# Mutating a minibinder against a PIN family toxin

A phenylalanine on one of the target's helices is the landmark of this site, sitting among hydrophobic and acidic neighbours. The target is a putative PIN family toxin component of a toxin-antitoxin system from unclassified Alphaproteobacteria, and the design is a 79-residue helical minibinder.

Target sequence: MMRLILDANVIVSSLIKPEGIPGVILREILFNNSHTLLLSEKIVNELRRVLRYPKVRKYISLSDDQLDFWVTSLEMIAHDVCPRFQYDPIVLEEPDDDTYIITAIEGKANCIISGDKHLLKLNPYKGLPILKPSDFLKSSH

Starting binder: MSISIEEKDRILLKYVERMKKEGKNSLSLEELKEFLKAIKEVEPELKKEAENEYHVVMLKIIYEPVAEILEEIIKEKEQ

Structure prediction before any mutation:
């Protein structure tokens, strides 16, 4: 039982290619309540923003209402983290990624799962693993 | 019977947005039962639209936990 953060692109990849590694991981987290997915408002906003890209939407066969239901339901199922503290800049090359680290600290995450090279090069961040989807899947088996 | 898939999807979205915005206890017992019924009615129709079995499973990993949440709340309200 782990408390996990997935970056928005990992979550989107799960929808685009459900048979891929991101899809396997999301299903393992949510199926039978095996783990806890952590979300924050900023992560959800990023998820909704990425899902609006035409280059992403063309690979998702869901209607807008179905997609909205899917995302809103994910928010309801996940553990909502509301960061309370101010932080100095963390991910200097990509400041928008600070939200993943901040959410992990305040949500007491066990791991961040991301394909983003700026996050990955911080691994481990003060003892917090930041792993590619493939590396996470290998380590959990 | 005359309710389209699009209308069922609107019912689902309406209720989940209310629960998210106003809390899980914001729905009446009647509304909770309507929401749960709509979830169970949409599942067979998703199979018809899915590209493969993985896509069906990916969609259902949301519907099952939501249904379980609703069933728990309904049980609490009926006691």
């Amino acid at each position: 039982m782990m408390r996990l953060i997935l970056d928005a692109n990992v979550i989107v990849s799960s929808l685009i290619k459900p048979e891929g590694i991101p899809g396997v991981i999301l299903r393992e987290i949510l199926f039978n309540n095996s783990h806890t997915l952590l979300l924050s408002e900023k992560i959800v906003n990023e998820l909704r923003r990425v899902l609006r890209y035409p280059k992403v939407r063309k690979y998702i066969s869901l209607s807008d209402d179905q997609l909205d239901f899917w995302v809103t339901s994910l928010e309801m199922i996940a553990h909502d983290v509301c960061p309370r503290f101010q932080y100095d800049p963390i991910v200097l090359e990509e400041p928008d990624d600070d939200t993943y680290i901040i959410t992990a600290i305040e949500g007491k995450a066990n791991c961040i799962i991301s394909g983003d090279k700026h996050l990955l090069k911080l691994n481990p961040y003060k003892g917090l693993p930041i792993l590619k989807p493939s590396d996470f899947l290998k380590s959990s088996h | 019977m005359s309710i389209s898939i699009e209308e069922k999807d609107r019912i689902l979205l309406k209720y989940v947005e209310r629960m998210k915005k106003e809390g899980k206890n914001s729905l009446s017992l009647e509304e909770l039962k309507e929401f749960l019924k709509a979830i169970k009615e949409v599942e067979p129709e998703l199979k018809k639209e899915a590209e493969n079995e993985y896509h069906v499973v990916m969609l259902k990993i949301i519907y099952e936990p939501v249904a379980e949440i609703l069933e728990e709340i309904i049980k609490e309200k009926e006691q």

All structures and binding effects here come from computation rather than measurement. Binder helices 1 and 3 make most of the starting contacts, and the landmark, target F69, touches all three binder helices. Each round mutates the working design, meaning the best binder so far.

## Round 1: V16W + E17D + F35S

On helix 1, V16 rests against target F69, T72, S73 and M76, while E17 grazes target T72. F35, on helix 2, also meets target F69. The combination is likely a major setback, and no reliable bound arrangement emerges. Tryptophan may crowd a snug site while serine removes hydrophobic surface, but their effects can't be separated.

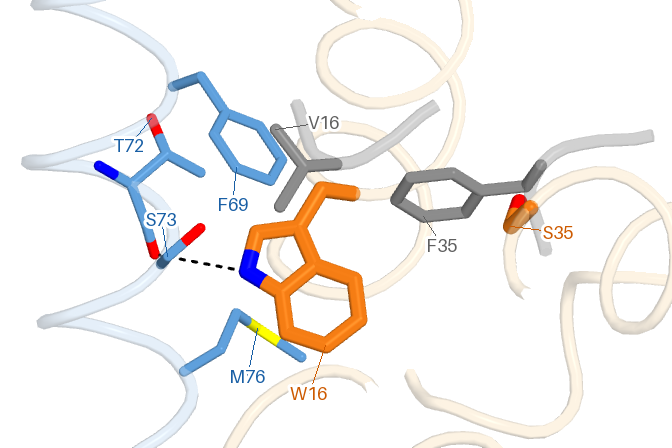
V16W and F35S near target F69, T72, S73 and M76, with old side chains gray, new ones orange and target residues blue. The close-ups each come from a single predicted structure, whose polar contacts are dashed; some don't hold up in repeat predictions, and the text doesn't count them.

## Round 2: H55M

H55, early in helix 3, touches target P18. Carrying H55M, the binder is predicted to attach less firmly. Methionine leans on target L62 instead, and a flexible chain may simply be a poor fit between these target loops.

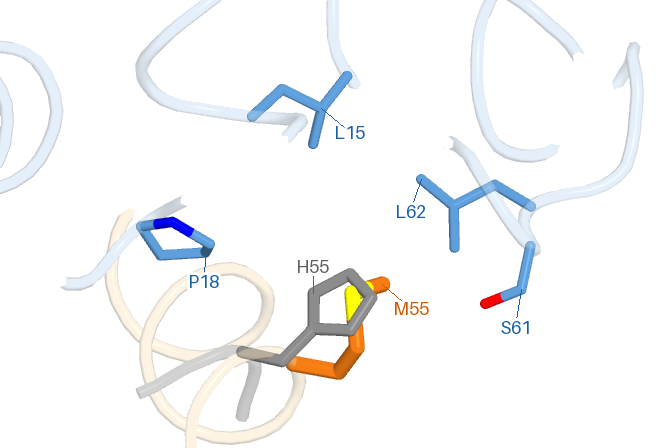
H55M with target L15, P18, S61 and L62.

## Round 3: L13Y + V16P + H55Y

L13 on helix 1 lies against target D65, D68 and F69, V16 covers the neighbouring patch, and H55 meets target P18. Honestly, this mutant looks like a big step backward in the model, which cannot place it convincingly. Proline in the middle of helix 1 is a natural suspect because it breaks backbone hydrogen bonding, though either tyrosine could contribute.

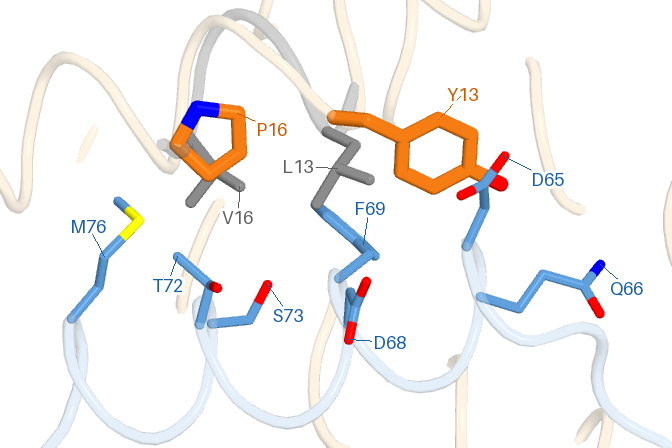
V16P and L13Y beside target D65, D68, F69, T72 and M76.

## Round 4: K20V

K20, late in helix 1, contacts target T72 and E75. The K20V variant is predicted to bind better and becomes the working design.

Valine keeps both partners and adds target M76, whose nonpolar side chain plausibly prefers it to lysine. Elsewhere, binder H55 gains target I16, I60 and a hydrogen bond to the target Y59 backbone, while binder I61 and P65 lose contacts, so the benefit may not be purely local.

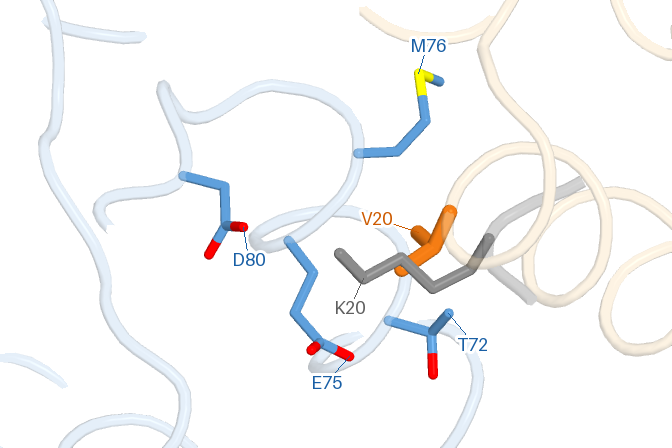
K20V with target T72, E75, M76 and D80.

## Round 5: L12F

L12 on helix 1 sits against target F69. With L12F, modelled binding deteriorates versus the working design. The new ring still reaches target F69, but binder F35 loses its contact there, and new hydrogen bonds elsewhere don't compensate. The larger side chain may crowd its neighbours.

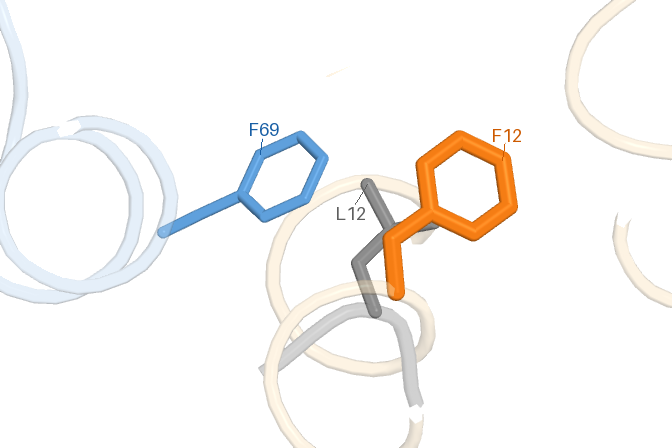
L12F beside target F69.

## Round 6: K24L

K24, in the loop after helix 1, lies against target M76. K24L is likely a severe setback, with no dependable complex predicted. Leucine seems a reasonable partner for methionine, so that contact doesn't explain the result. Perhaps the loop needs a polar residue to keep its shape.

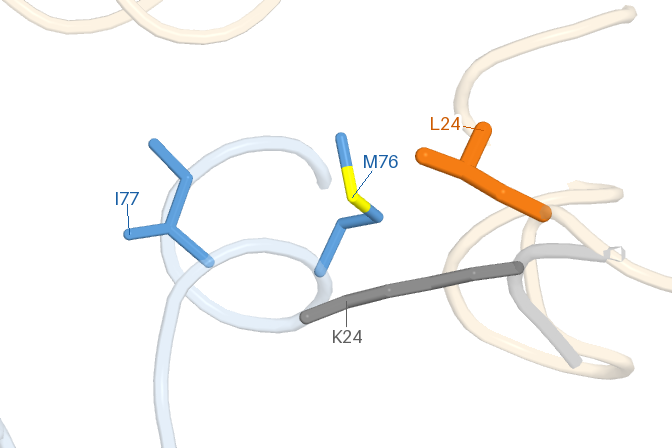
K24L overlaid on the earlier design's pose, with target M76 and I77.

## Round 7: M19K

M19 on helix 1 also touches target M76. Carrying M19K, the binder is expected to attach far less firmly, and its position on the target becomes uncertain. A charge in this methionine pairing would probably be costly to shield from water.

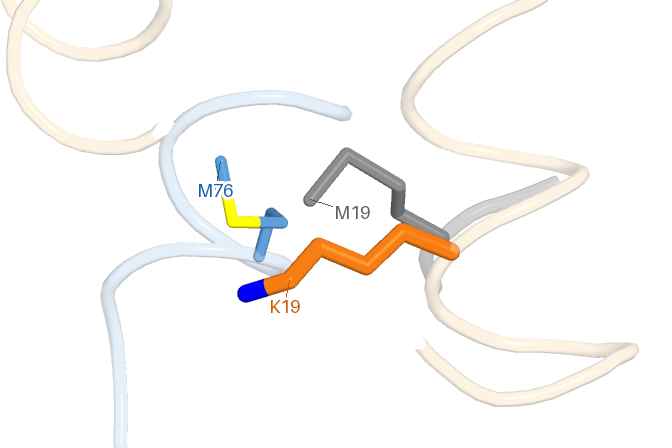
M19K overlaid on the earlier design's pose, with target M76.

## Round 8: R10K + L13F + V16A

All three sit on helix 1. R10 brushes target D65, L13 contacts target D65 and D68, and V16 meets target F69, T72, S73 and M76. The variant probably binds much worse, going by the prediction.

K10 still only brushes target D65, F13 contacts target D68 and T72, and A16 keeps just target F69 and T72. Binder H55 also loses several loop contacts, suggesting a change in how the binder sits. This round can't single out one mutation.

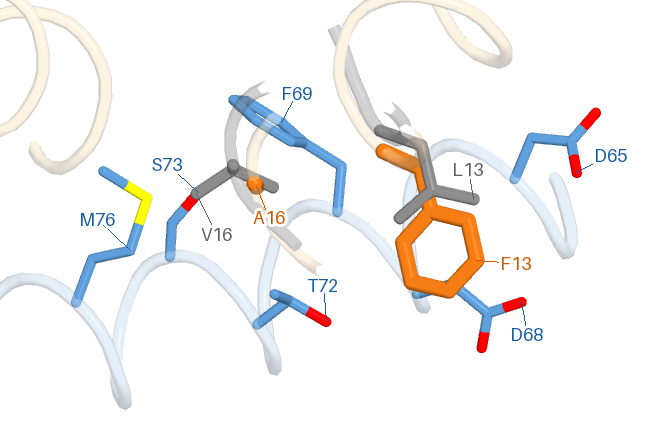
V16A and L13F with target D65, D68, F69, T72, S73 and M76.

## Round 9: E17L

E17 sits at the interface edge, just reaching target T72. With E17L, computed binding deteriorates sharply. Leucine makes fuller contact with target T72, while binder H55 loses a hydrogen bond to the target S61 backbone. That hardly explains so large a drop, though this edge position may prefer a polar side chain.

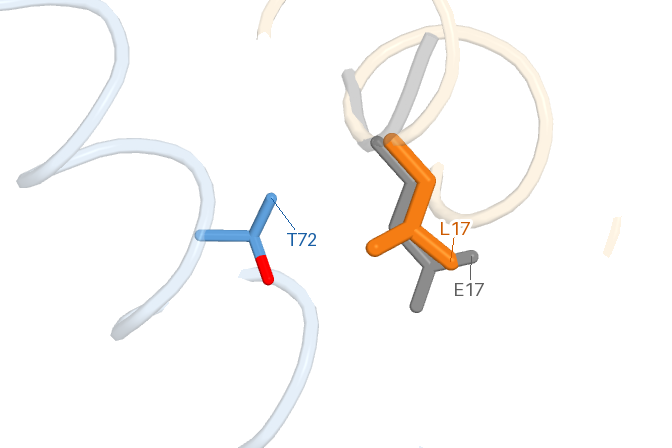
E17L beside target T72.

## Round 10: D9K + F35K + H55F

D9 on helix 1 skims target S63, D65 and Q66, and F35 touches target F69. H55 contacts target I16, Y59 and I60 and hydrogen bonds to the backbone of target Y59 and S61. The trio is likely a major setback, and the model finds no trustworthy complex. Phenylalanine cannot make histidine's hydrogen bonds, and either lysine might put charge where it fits poorly.

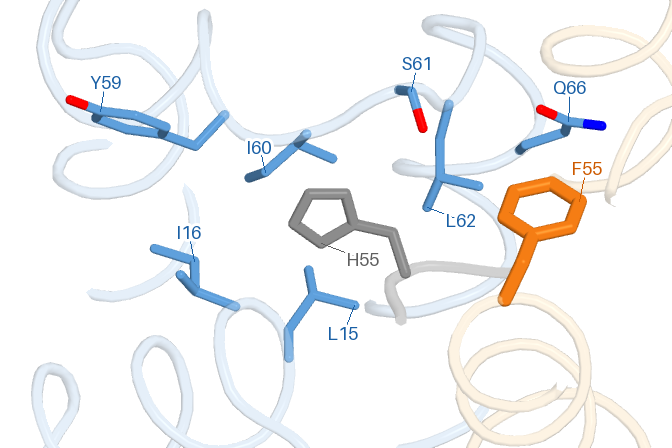
H55F overlaid on the earlier design's pose, with target I16, Y59, I60 and S61.

## Round 11: I61S

I61 on helix 3 rests on target R27 and F31. Carrying I61S, the binder is predicted to attach about as firmly, and the working design keeps isoleucine. Serine scarcely reaches target R27, while binder V66 picks up target I77. Bulk at position 61 appears dispensable.

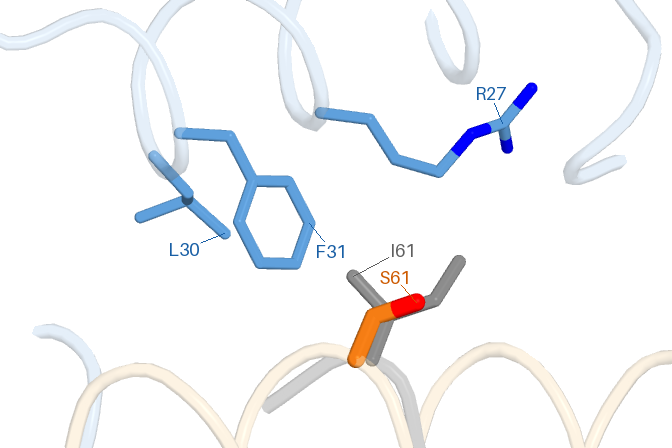
I61S with target R27, L30 and F31.

## Round 12: L13R

L13 lies against target D65 and D68. Honestly, the L13R mutant looks like a large step backward in the prediction.

Arginine contacts target D65 and F69 and hydrogen bonds to the target D65 backbone, but forms no salt bridge. The binder shifts, moving its F35 from target F69 to target M76. Accommodating the longer chain may cost more than the nearby acids repay.

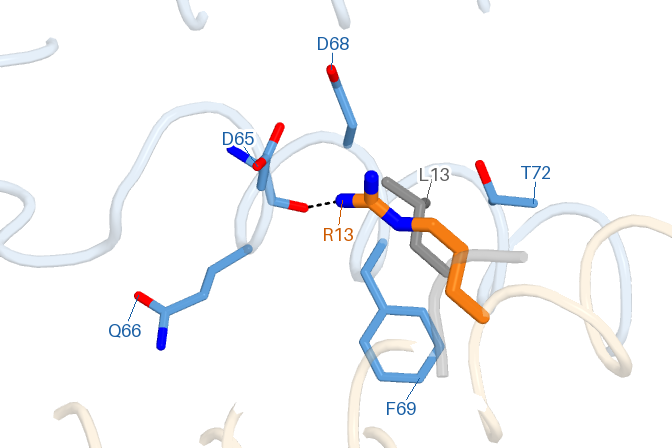
L13R with target D65, Q66, D68, F69 and T72.

## Round 13: M19V + K24M + E53Q

M19 and K24 both touch target M76, and E53, in the loop before helix 3, hydrogen bonds to target S61. This variant is expected to bind far worse, with no credible docked structure. Disturbing two partners of target M76 would fit rounds 6 and 7, but E53Q could share the blame.

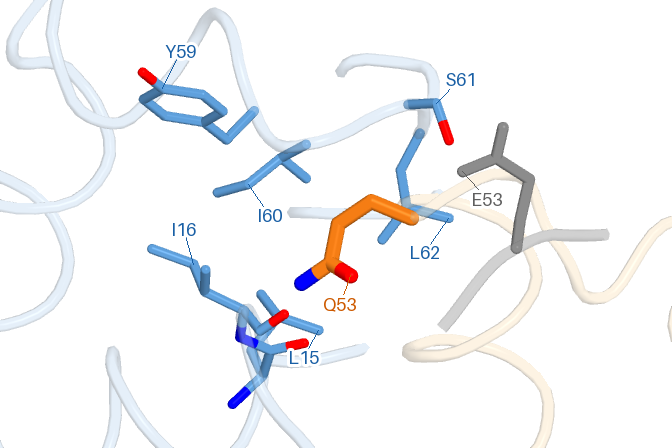
E53Q overlaid on the earlier design's pose, with target Y59, I60, S61 and L62.

## Round 14: Y63L

Y63 on helix 3 contacts target F69. With Y63L, predicted binding improves, and the mutation joins K20V in the working design.

Leucine keeps that contact. Further along the helix, binder Y54, V57 and M58 gain target K17, P18 and R27 respectively, although binder H55 gives up some loop contacts. The smaller side chain may let helix 3 settle more comfortably.

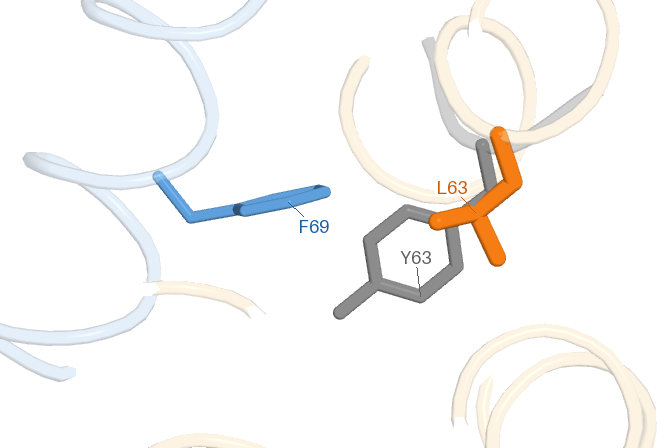
Y63L beside target F69.

## Round 15: V16A

V16 still meets target F69, T72, S73 and M76. V16A is likely a wash in modelled binding, so valine stays. Alanine retains target F69 and T72, and binder V66 takes up target S73, perhaps compensating. This points suspicion in round 8 toward the other mutations, although the background has since changed.

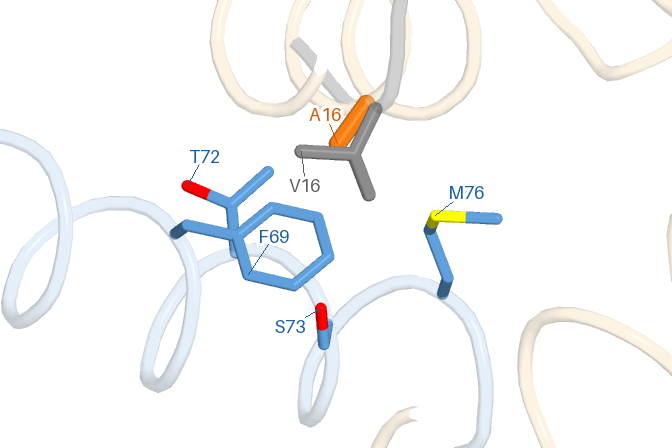
V16A with target F69, T72, S73 and M76.

## Round 16: L46A

L46 on helix 2 makes only glancing contact with target Q66. Carrying L46A, the binder is predicted to attach much less firmly. Alanine has no consistent target partner, and the contacts of binder Y54 and H55 rearrange. Leucine may support the binder's own fold, holding the start of helix 3 in place.

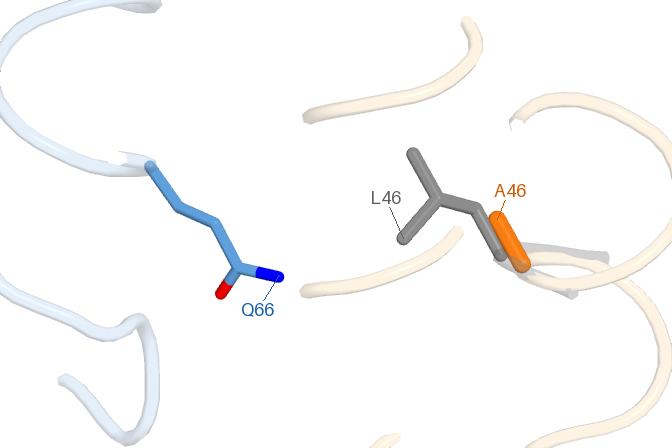
L46A beside target Q66.

## Round 17: Y54E + H55P + V56Y

These residues open helix 3. Y54 contacts target K17, P18 and E19, hydrogen bonding to the last. H55 touches target I16 and Y59, bonding to the latter's backbone, and V56 meets target L62. Honestly, this mutant looks like an improvement in the model, and all three mutations are carried forward.

E54 keeps only target P18, while P55 nestles against target L15, I60 and L62. Y56 lies along target S61, L62 and Q66 and hydrogen bonds to that glutamine. Proline is well tolerated in a helix's first turn and may suit this hydrophobic patch, while tyrosine adds reach. The credit belongs to the set, since none is tested alone.

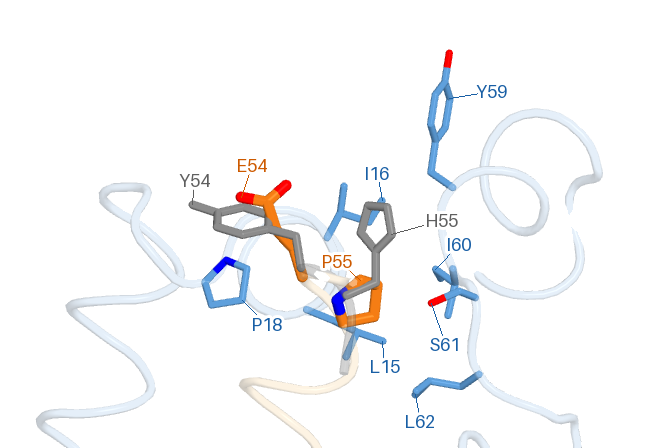
H55P and Y54E with target L15, I16, P18, Y59, I60 and L62.

## Round 18: F35M

F35 reaches from helix 2 to target F69. The F35M variant is predicted to bind about equally and is not adopted. Methionine makes no lasting target contact, so the ring's contribution seems small, at least when its replacement is hydrophobic.

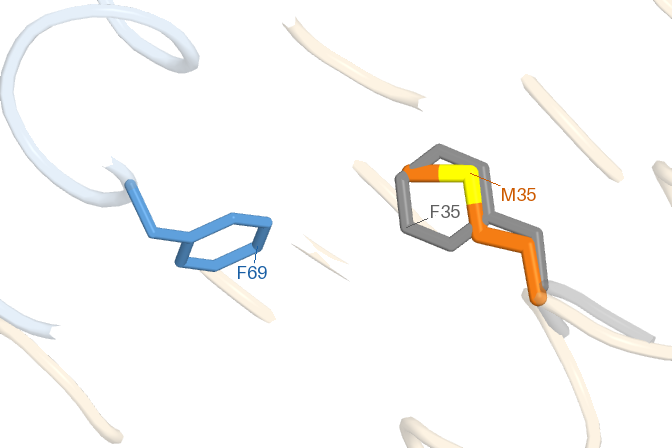
F35M beside target F69.

## Round 19: E17K

E17 still only grazes target T72. With E17K, computed binding holds steady, and the working design keeps glutamate. Lysine forms a salt bridge with target D68, while binder D9 loses packing against target Q66. Exposed salt bridges often add little because water competes for both charges. Alongside E17L, this suggests that a long polar chain matters more here than the sign of its charge.

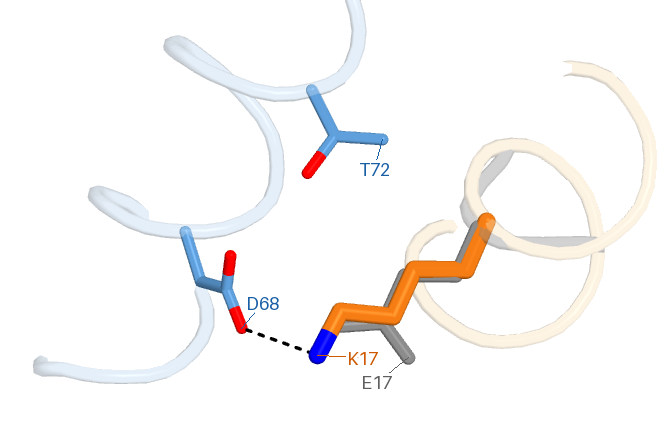
E17K with target D68 and T72.

## The final design

The best design carries K20V + Y54E + H55P + V56Y + Y63L. It is predicted to bind far better than the start, with a confidently modelled interface.

Final binder: MSISIEEKDRILLKYVERMVKEGKNSLSLEELKEFLKAIKEVEPELKKEAENEEPYVMLKIILEPVAEILEEIIKEKEQ

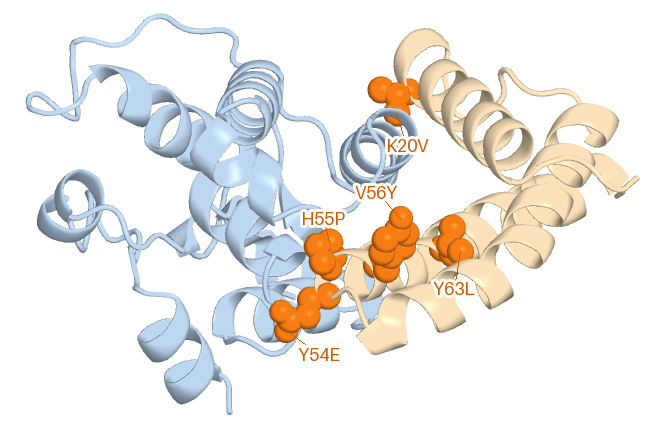
The whole final complex, with the target pale blue, the binder pale orange and side chains that differ from the start as orange spheres.

## What this target wants

The predictions favor modest aliphatic side chains around target F69: leucine at binder positions 12, 13 and 63, and valine or alanine at 16. Around target M76, they favor binder M19 and V20, plus K24, which hydrogen bonds to that methionine's backbone in the final model.

On helix 3, they favor E54, P55 and Y56 as a set facing the target loops. Binder M58, L59 and I62 supply broad hydrophobic contact, though none is tested by mutation. The models also favor keeping binder L46 and a long charged residue at 17, while tolerating methionine at 35 and serine at 61.

They argue against a ring at binder position 12, arginine at 13, lysine at 19, leucine at 17 or 24, and methionine at 55. Tryptophan or proline at 16 and rings at 13 also look risky, although that evidence comes only from combinations.